# Substitutions in a nanobody against a DinB-like protein

The target was a DinB-like domain-containing protein from Flavobacterium, or possibly one domain of it.

Target sequence: MSIQIINQLESALGETVALLSSFNEEQINKIPFEGSWTAAQVGRHLYKSEADIDQLFYAPAQPAGRQPDERAEGLKQILLDYSTKMKSPDFIIPEDMEFDKARLITSLAEANDKMLKAVSGTDLTDIAPLEDGNPLQGSTKLEVVHFITYHTMRHNHQINKIKEIVQ

Starting nanobody sequence: QVQLQESGGGLVQAGGSLRLSCAASERTSDFHSMGWYRQAPGKEREFVATIFRLGVTLYADSVKGRFTISRDNAKNTVYLQMNSLKPEDTAVYYCAAVQYRLGKELFYWGQGTQVTVSS

Predicted complex (target, then binder):
Amino acid sequence: MSIQIINQLESALGETVALLSSFNEEQINKIPFEGSWTAAQVGRHLYKSEADIDQLFYAPAQPAGRQPDERAEGLKQILLDYSTKMKSPDFIIPEDMEFDKARLITSLAEANDKMLKAVSGTDLTDIAPLEDGNPLQGSTKLEVVHFITYHTMRHNHQINKIKEIVQ
Amino acid sequence: QVQLQESGGGLVQAGGSLRLSCAASERTSDFHSMGWYRQAPGKEREFVATIFRLGVTLYADSVKGRFTISRDNAKNTVYLQMNSLKPEDTAVYYCAAVQYRLGKELFYWGQGTQVTVSS
């Protein structure tokens, strides 16, 4: 049921690490154009979006009472439309600073490992227990996996565009 | 230095409601979690509710359906809405926050606010 999206998640997470690793220290912190994040800032944003997400998967939850992937196609259409501009919630906006490449990559790899372990070991069909007003409120844990996958793919595309400019 | 300041405690009759607030000296989104514990006279401090950085909520079984944890990140404040209060909810309520820094877990407590529920 969920194996395809979990494989896509693992692939997208691995691609982030590979992409960031391909920048040198100066390039990863170079602003590609006015108003843009650096590649390091994109990586930091992904870290802030993903760190501790295992809590969501391990948290006690209620049955959905619907198909657990009902919202997945809508999320895909929104997140993989690279022509649209999207605004991040304040708590996942990266700091306006330079980041150490090795620490950034290590933190992402550690967060990714915790996430993949939690996703693989959890029944994903229940509603994620999220606060009122969260953009993913009402989503199943499976739909959160879809969100993370497409969100990561979107930012991998962004990192690729940055790489073309700063190389 | 992280500081947590609770407010909103008081005396209320059974069946009533109170809303606790906890103002933090740092952005609430910078904590791994923020939440509430309580300690009744002669008892150990017990977990009540937590909200994690990404918005996941967790409740003790004794308060599920009656208490709601929420936050306002613009005000660096976490709330506990307590409805259908019972005499058993009488306790000092403590705001708590958890932060990871340089791989270490740091646990912070507020001073506590008294909630008293009369029969």

The site comprised the target's largely helical stretch from Y47 to P60 and its loops around F91 and from P129 to N134. Both chains are numbered sequentially, without an antibody scheme, and residues not marked as the target's belong to the nanobody. All structures and binding effects here were computed, not measured.

## Variant 1: R53E

R53 in CDR2 lay against target K48 and hydrogen-bonded to the backbone of target K48 and A51. With R53E, predicted binding went down, and the starting design remained the current lead. No reliable pose emerged, but glutamate cannot donate hydrogen bonds to backbone carbonyls, which may explain the loss.

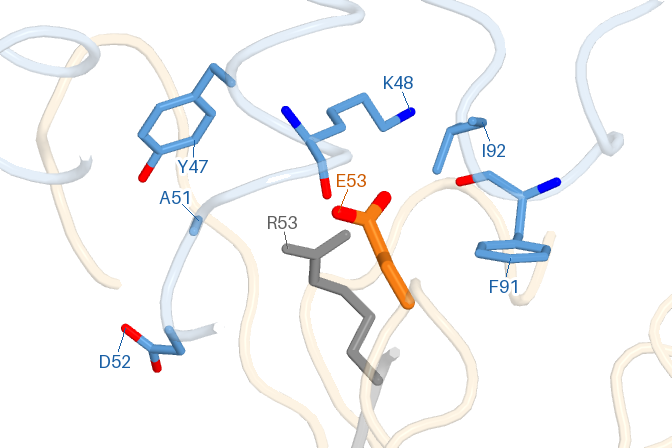
R53E near target K48 and A51, with the old side chain gray, the new one orange and target residues blue. Each close-up shows one of several predicted models, with close polar atoms joined by dashes; the text goes by what most predictions agree on, which may be fewer bonds.

## Variant 2: I51N and V56M

In CDR2, I51 touched target E131 and V56 touched target L56. Predicted binding after I51N and V56M was reduced. The nanobody could not be placed with confidence, and either substitution might have disturbed the packing.

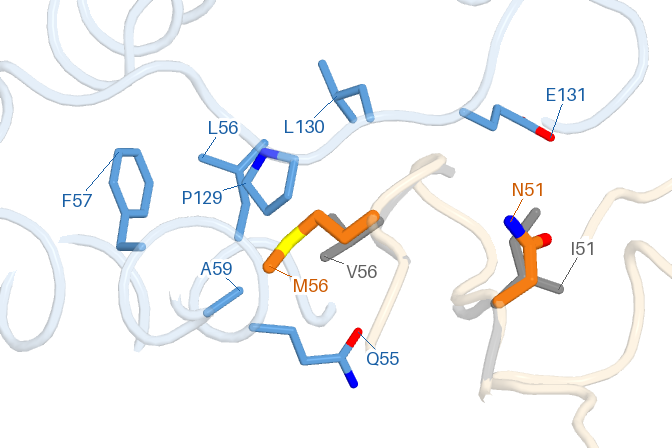
V56M and I51N laid onto the earlier design's pose, near target L56 and E131.

## Variant 3: H32K

H32 in CDR1 hydrogen-bonded to target D52 and Q55. When H32K was applied, binding was predicted to rise, and the variant became the current lead. K32 only grazed those residues, so direct contacts did not explain the gain, though attraction to the acidic target D52 may have helped.

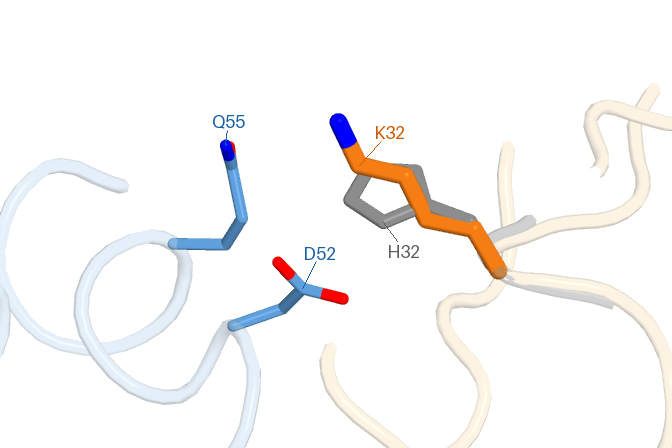
H32K beside target D52 and Q55.

## Variant 4: V56I and Y100R

V56 rested on target L56, while Y100 in CDR3 scarcely reached target D52. The complex bearing V56I and Y100R was modelled as tighter than the current lead's, and both were kept. The larger I56 met target I53, Q55 and L56, and R100 formed a salt bridge with target D52. R53 also traded its hydrogen bond to target A51 for one to target F91. Fuller packing, charge pairing or both could have contributed.

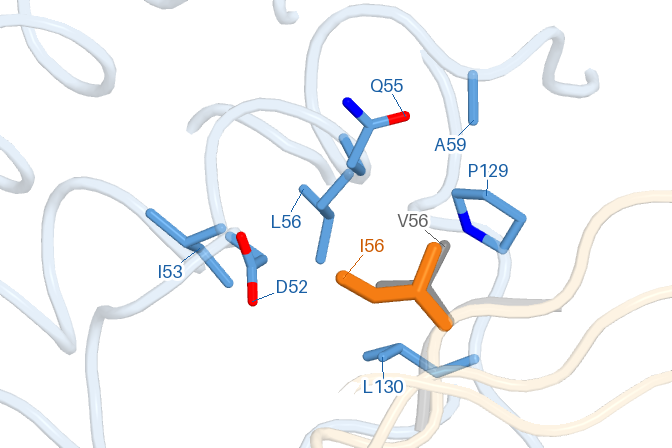
V56I among target I53, Q55 and L56.

## Variant 5: S29L and K32I

In CDR1, S29 contacted target F91, and K32 now lay against target D52. Predicted affinity with S29L and K32I was severely compromised. There was no dependable pose, but removing a positive charge beside the aspartate was a plausible cause.

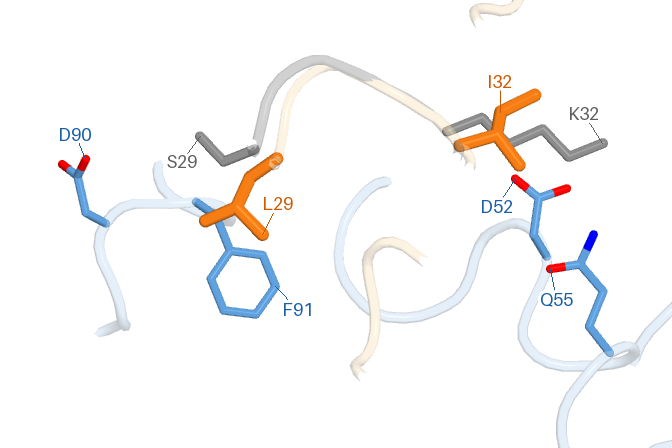
S29L and K32I near target F91 and D52.

## Variant 6: S29T and L54R

S29 touched target F91. L54 in CDR2 nestled among target S49, I53 and F91, its backbone hydrogen-bonded to target N134. With S29T and L54R, predicted binding fell sharply. No convincing complex resulted. A long, charged arginine probably suited the leucine's niche poorly, although S29T was not tested separately.

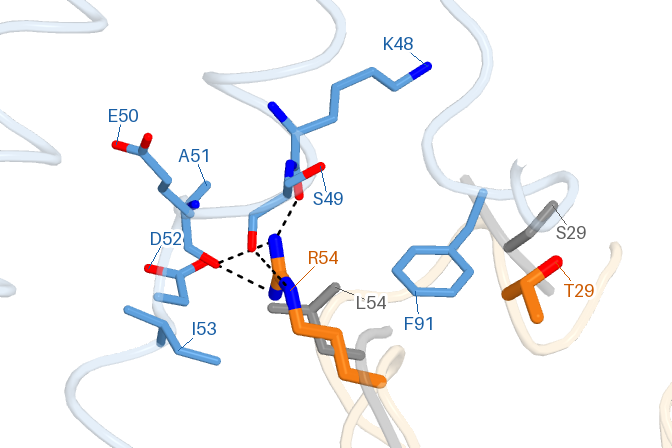
L54R and S29T with target S49, I53 and F91.

## Variant 7: F52W and L54V

F52 in CDR2 leaned on target Q55, and L54 on target S49, I53 and F91. Computed binding after F52W and L54V was greatly reduced. The pose was uncertain: tryptophan may have been too bulky, or valine too short to fill the leucine's space.

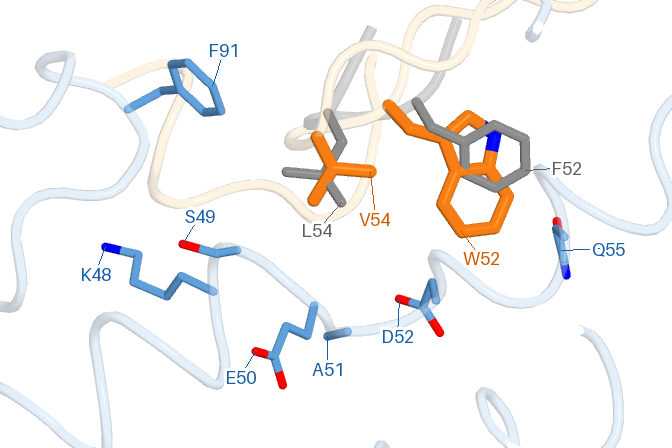
L54V and F52W near target S49, Q55 and F91.

## Variant 8: F52N and T57K

F52 contacted target Q55, while T57 in CDR2 touched target E131 and shared a main-chain hydrogen bond with target P129. When F52N and T57K were applied, binding was predicted to drop steeply. No trustworthy pose was found. Losing the aromatic ring was one possible cause, though the lysine could also have interfered.

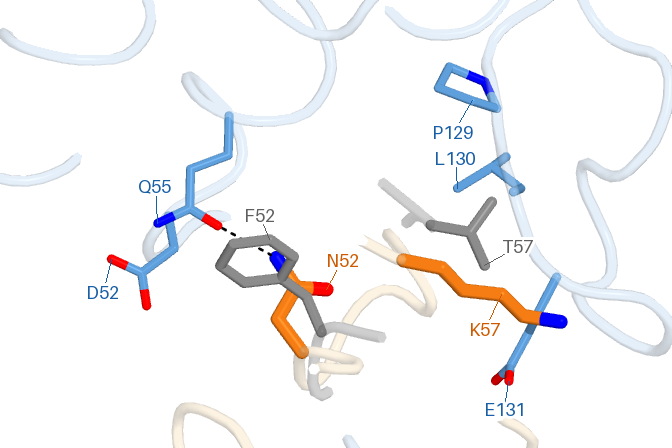
T57K and F52N with target Q55, P129 and E131.

## Variant 9: R53Y

R53 lay against target K48 and F91 and hydrogen-bonded to their backbones. The complex bearing R53Y was modelled as looser than the current lead's. Y53 contacted target K48, F91 and I92 without those hydrogen bonds, and L54 lost touch with target F91. As with glutamate, the replacement apparently could not match arginine's bonding to the backbone.

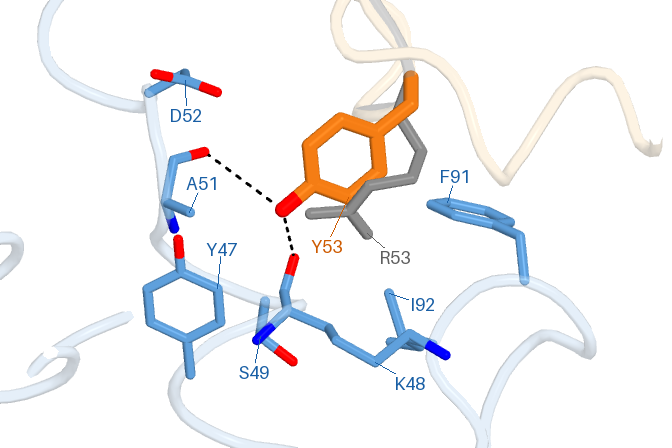
R53Y beside target K48, F91 and I92.

## Variant 10: G55Y and L58A

In CDR2, G55 made a main-chain hydrogen bond with target E131, and L58 touched target A59. Predicted affinity with G55Y and L58A was badly compromised. The nanobody had no reliable placement. The loop may have needed glycine's small size and flexibility, though trimming L58 could have contributed.

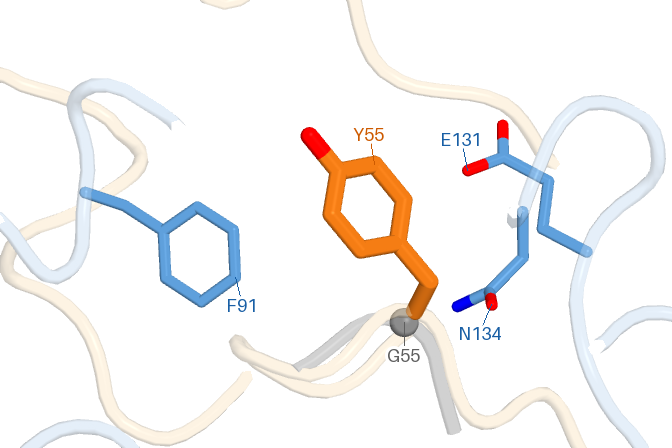
G55Y near target F91, E131 and N134.

## Variant 11: S29L and L58N

S29 sat against target F91, and L58 against target A59. With S29L and L58N, predicted binding went up, and both were carried forward. L29 retained the contact with target F91, while N58 just brushed target P60. Leucine plausibly suited the aromatic ring better, but neither substitution was isolated. The result also pointed to K32I as the likelier problem in variant 5.

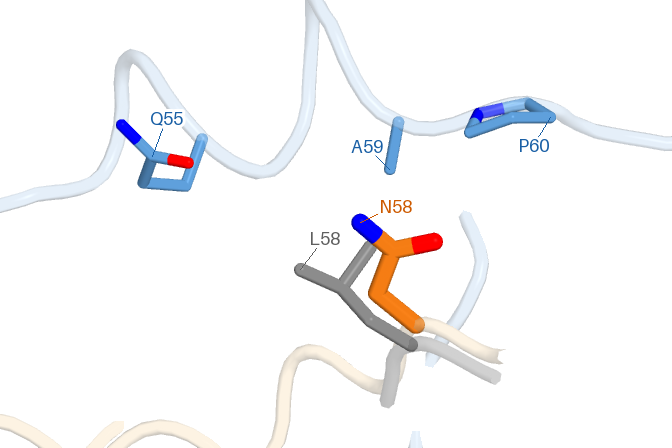
L58N near target Q55, A59 and P60.

## Variant 12: L54N and T57L

L54 contacted target S49 and F91, and T57 contacted target P129 and E131. Predicted binding after L54N and T57L was reduced. L57 spread across target P129, L130 and E131, but N54 lacked the contact with target S49, and R53 let go of target K48. A polar residue at position 54 may have unsettled the loop.

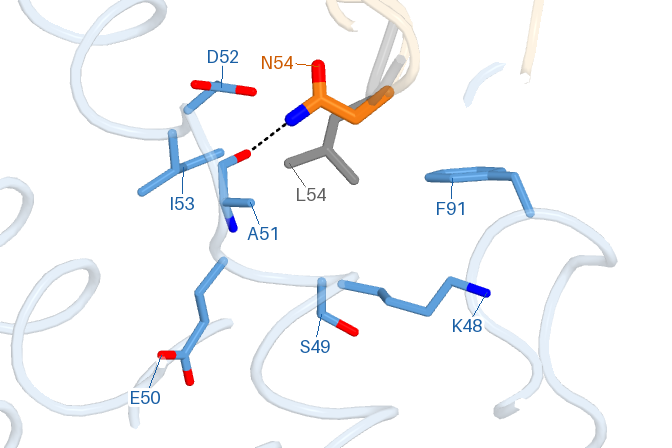
L54N among target K48, S49 and F91.

## Variant 13: L29V and F52S

L29 rested on target F91, and F52 on target Q55. When L29V and F52S were applied, binding was predicted to fall markedly. V29 made no lasting contact, S52 hardly reached target Q55, and framework R71 lost its salt bridge to target E131. The smaller side chains probably left gaps in the interface.

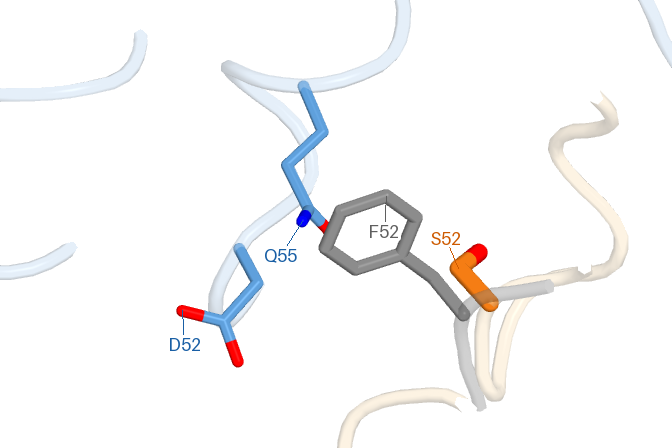
F52S beside target D52 and Q55.

## Variant 14: I51N and G55F

Both I51 and G55 engaged target E131, by packing and a main-chain hydrogen bond respectively. The complex bearing I51N and G55F was modelled as far looser than the current lead's. No clear pose emerged. Both positions had featured in earlier losses, suggesting that polarity at 51, bulk at 55 or both were poorly tolerated.

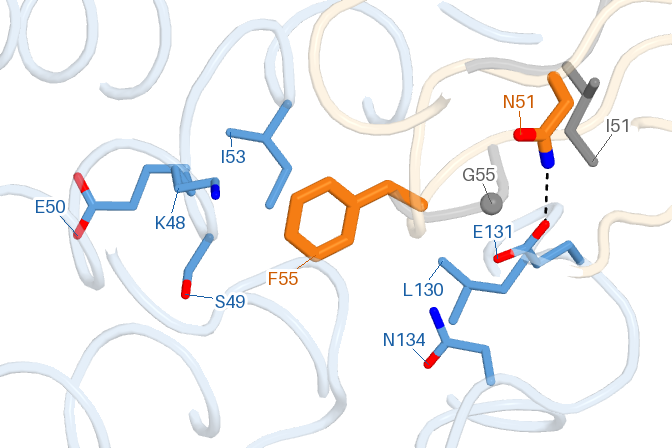
G55F and I51N near target L130, E131 and N134.

## Variant 15: T28I and F107Y

Neither T28 in CDR1 nor F107 in CDR3 touched the target consistently. Predicted affinity with T28I and F107Y was improved, making this variant the current lead. The new residues also lacked stable contacts, so the interface offered no explanation.

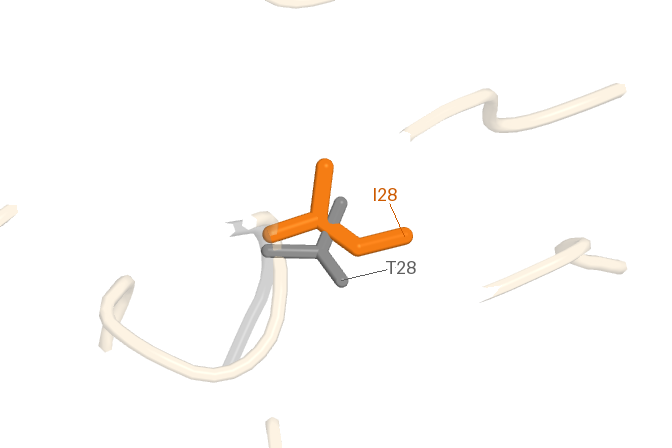
T28I, with no target residue close enough to be drawn.

## Variant 16: K32N and G55Y

K32 lay against target D52, and G55 bonded to the backbone of target E131. With K32N and G55Y, predicted binding went far down. N32 hydrogen-bonded to target Y47 instead. Y55 contacted target F91 and the target's E131 to N134 segment, but I51 left target E131 and T57 lost its main-chain bond to target P129. The ring may have displaced CDR2, and the lost charge may also have mattered.

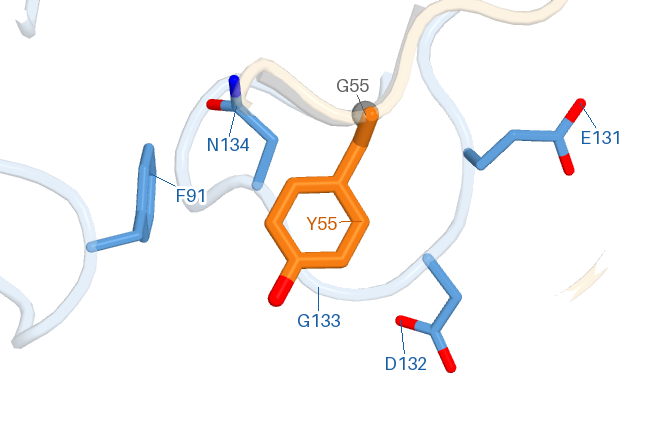
G55Y with target F91, E131, D132, G133 and N134.

## Variant 17: K32S and T57P

K32 touched target D52, while T57 paired with the backbone of target P129 and touched target E131. Computed binding after K32S and T57P was strongly reduced. S32 and P57 kept only glancing contacts, and I51 and R53 lost target E131 and K48 respectively. Proline lacks a backbone NH and serine lacks lysine's charge and reach, so either could have been responsible.

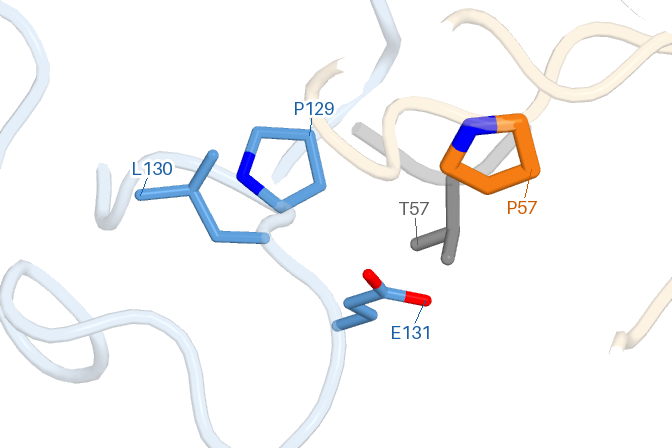
T57P beside target P129, L130 and E131.

## Variant 18: T57L

T57 lay against target E131, its main chain bonded to target P129. When T57L was applied alone, binding was predicted to rise, and the substitution was kept. L57 preserved that bond and covered target P129, L130 and E131, probably gaining from the broader nonpolar contact. This suggested that L54N had caused the loss in variant 12.

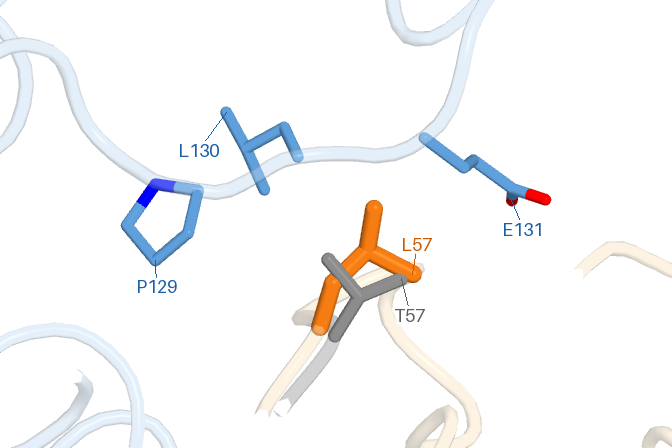
T57L beside target P129, L130 and E131.

## The final design

The best design was variant 18, which carried T28I, S29L, H32K, V56I, T57L, L58N, Y100R and F107Y. It was predicted to bind far better than the starting nanobody, with a confidently modelled interface.

Final sequence: QVQLQESGGGLVQAGGSLRLSCAASERILDFKSMGWYRQAPGKEREFVATIFRLGILNYADSVKGRFTISRDNAKNTVYLQMNSLKPEDTAVYYCAAVQRRLGKELYYWGQGTQVTVSS

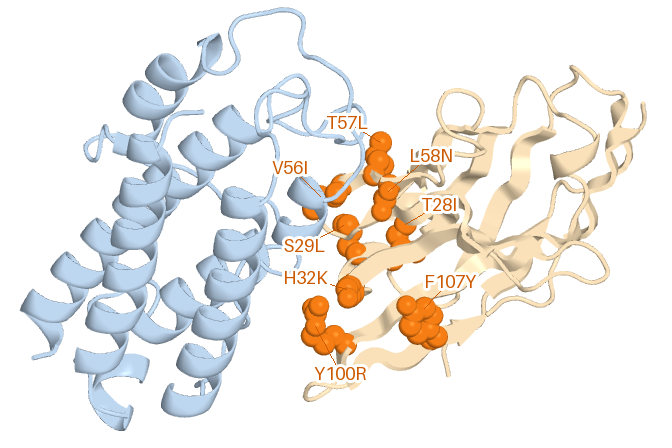
The whole final complex, with the target pale blue, the nanobody pale orange and side chains that differ from the start as orange spheres.

## What this target wants from a binder

The predictions favored an interface carried by CDR2: nonpolar side chains at I51, L54, I56 and L57, phenylalanine at 52 against target Q55, and arginine at 53 reaching the backbone of target K48. G55 and L57 tied the loop to target E131 and P129 through main-chain hydrogen bonds.

Around this core, they favored leucine at 29 against target F91 and positive charges facing the target's acids. In the final model, K32 and R100 formed salt bridges with target D52, R27 with target D90, and R71 with target E131.

The predictions argued against glutamate or tyrosine at 53. They also disfavored neutral replacements for K32, asparagine at 51, replacing F52, polar or shorter residues at 54, aromatic rings at 55 and proline at 57, although these cautions all rested on paired substitutions.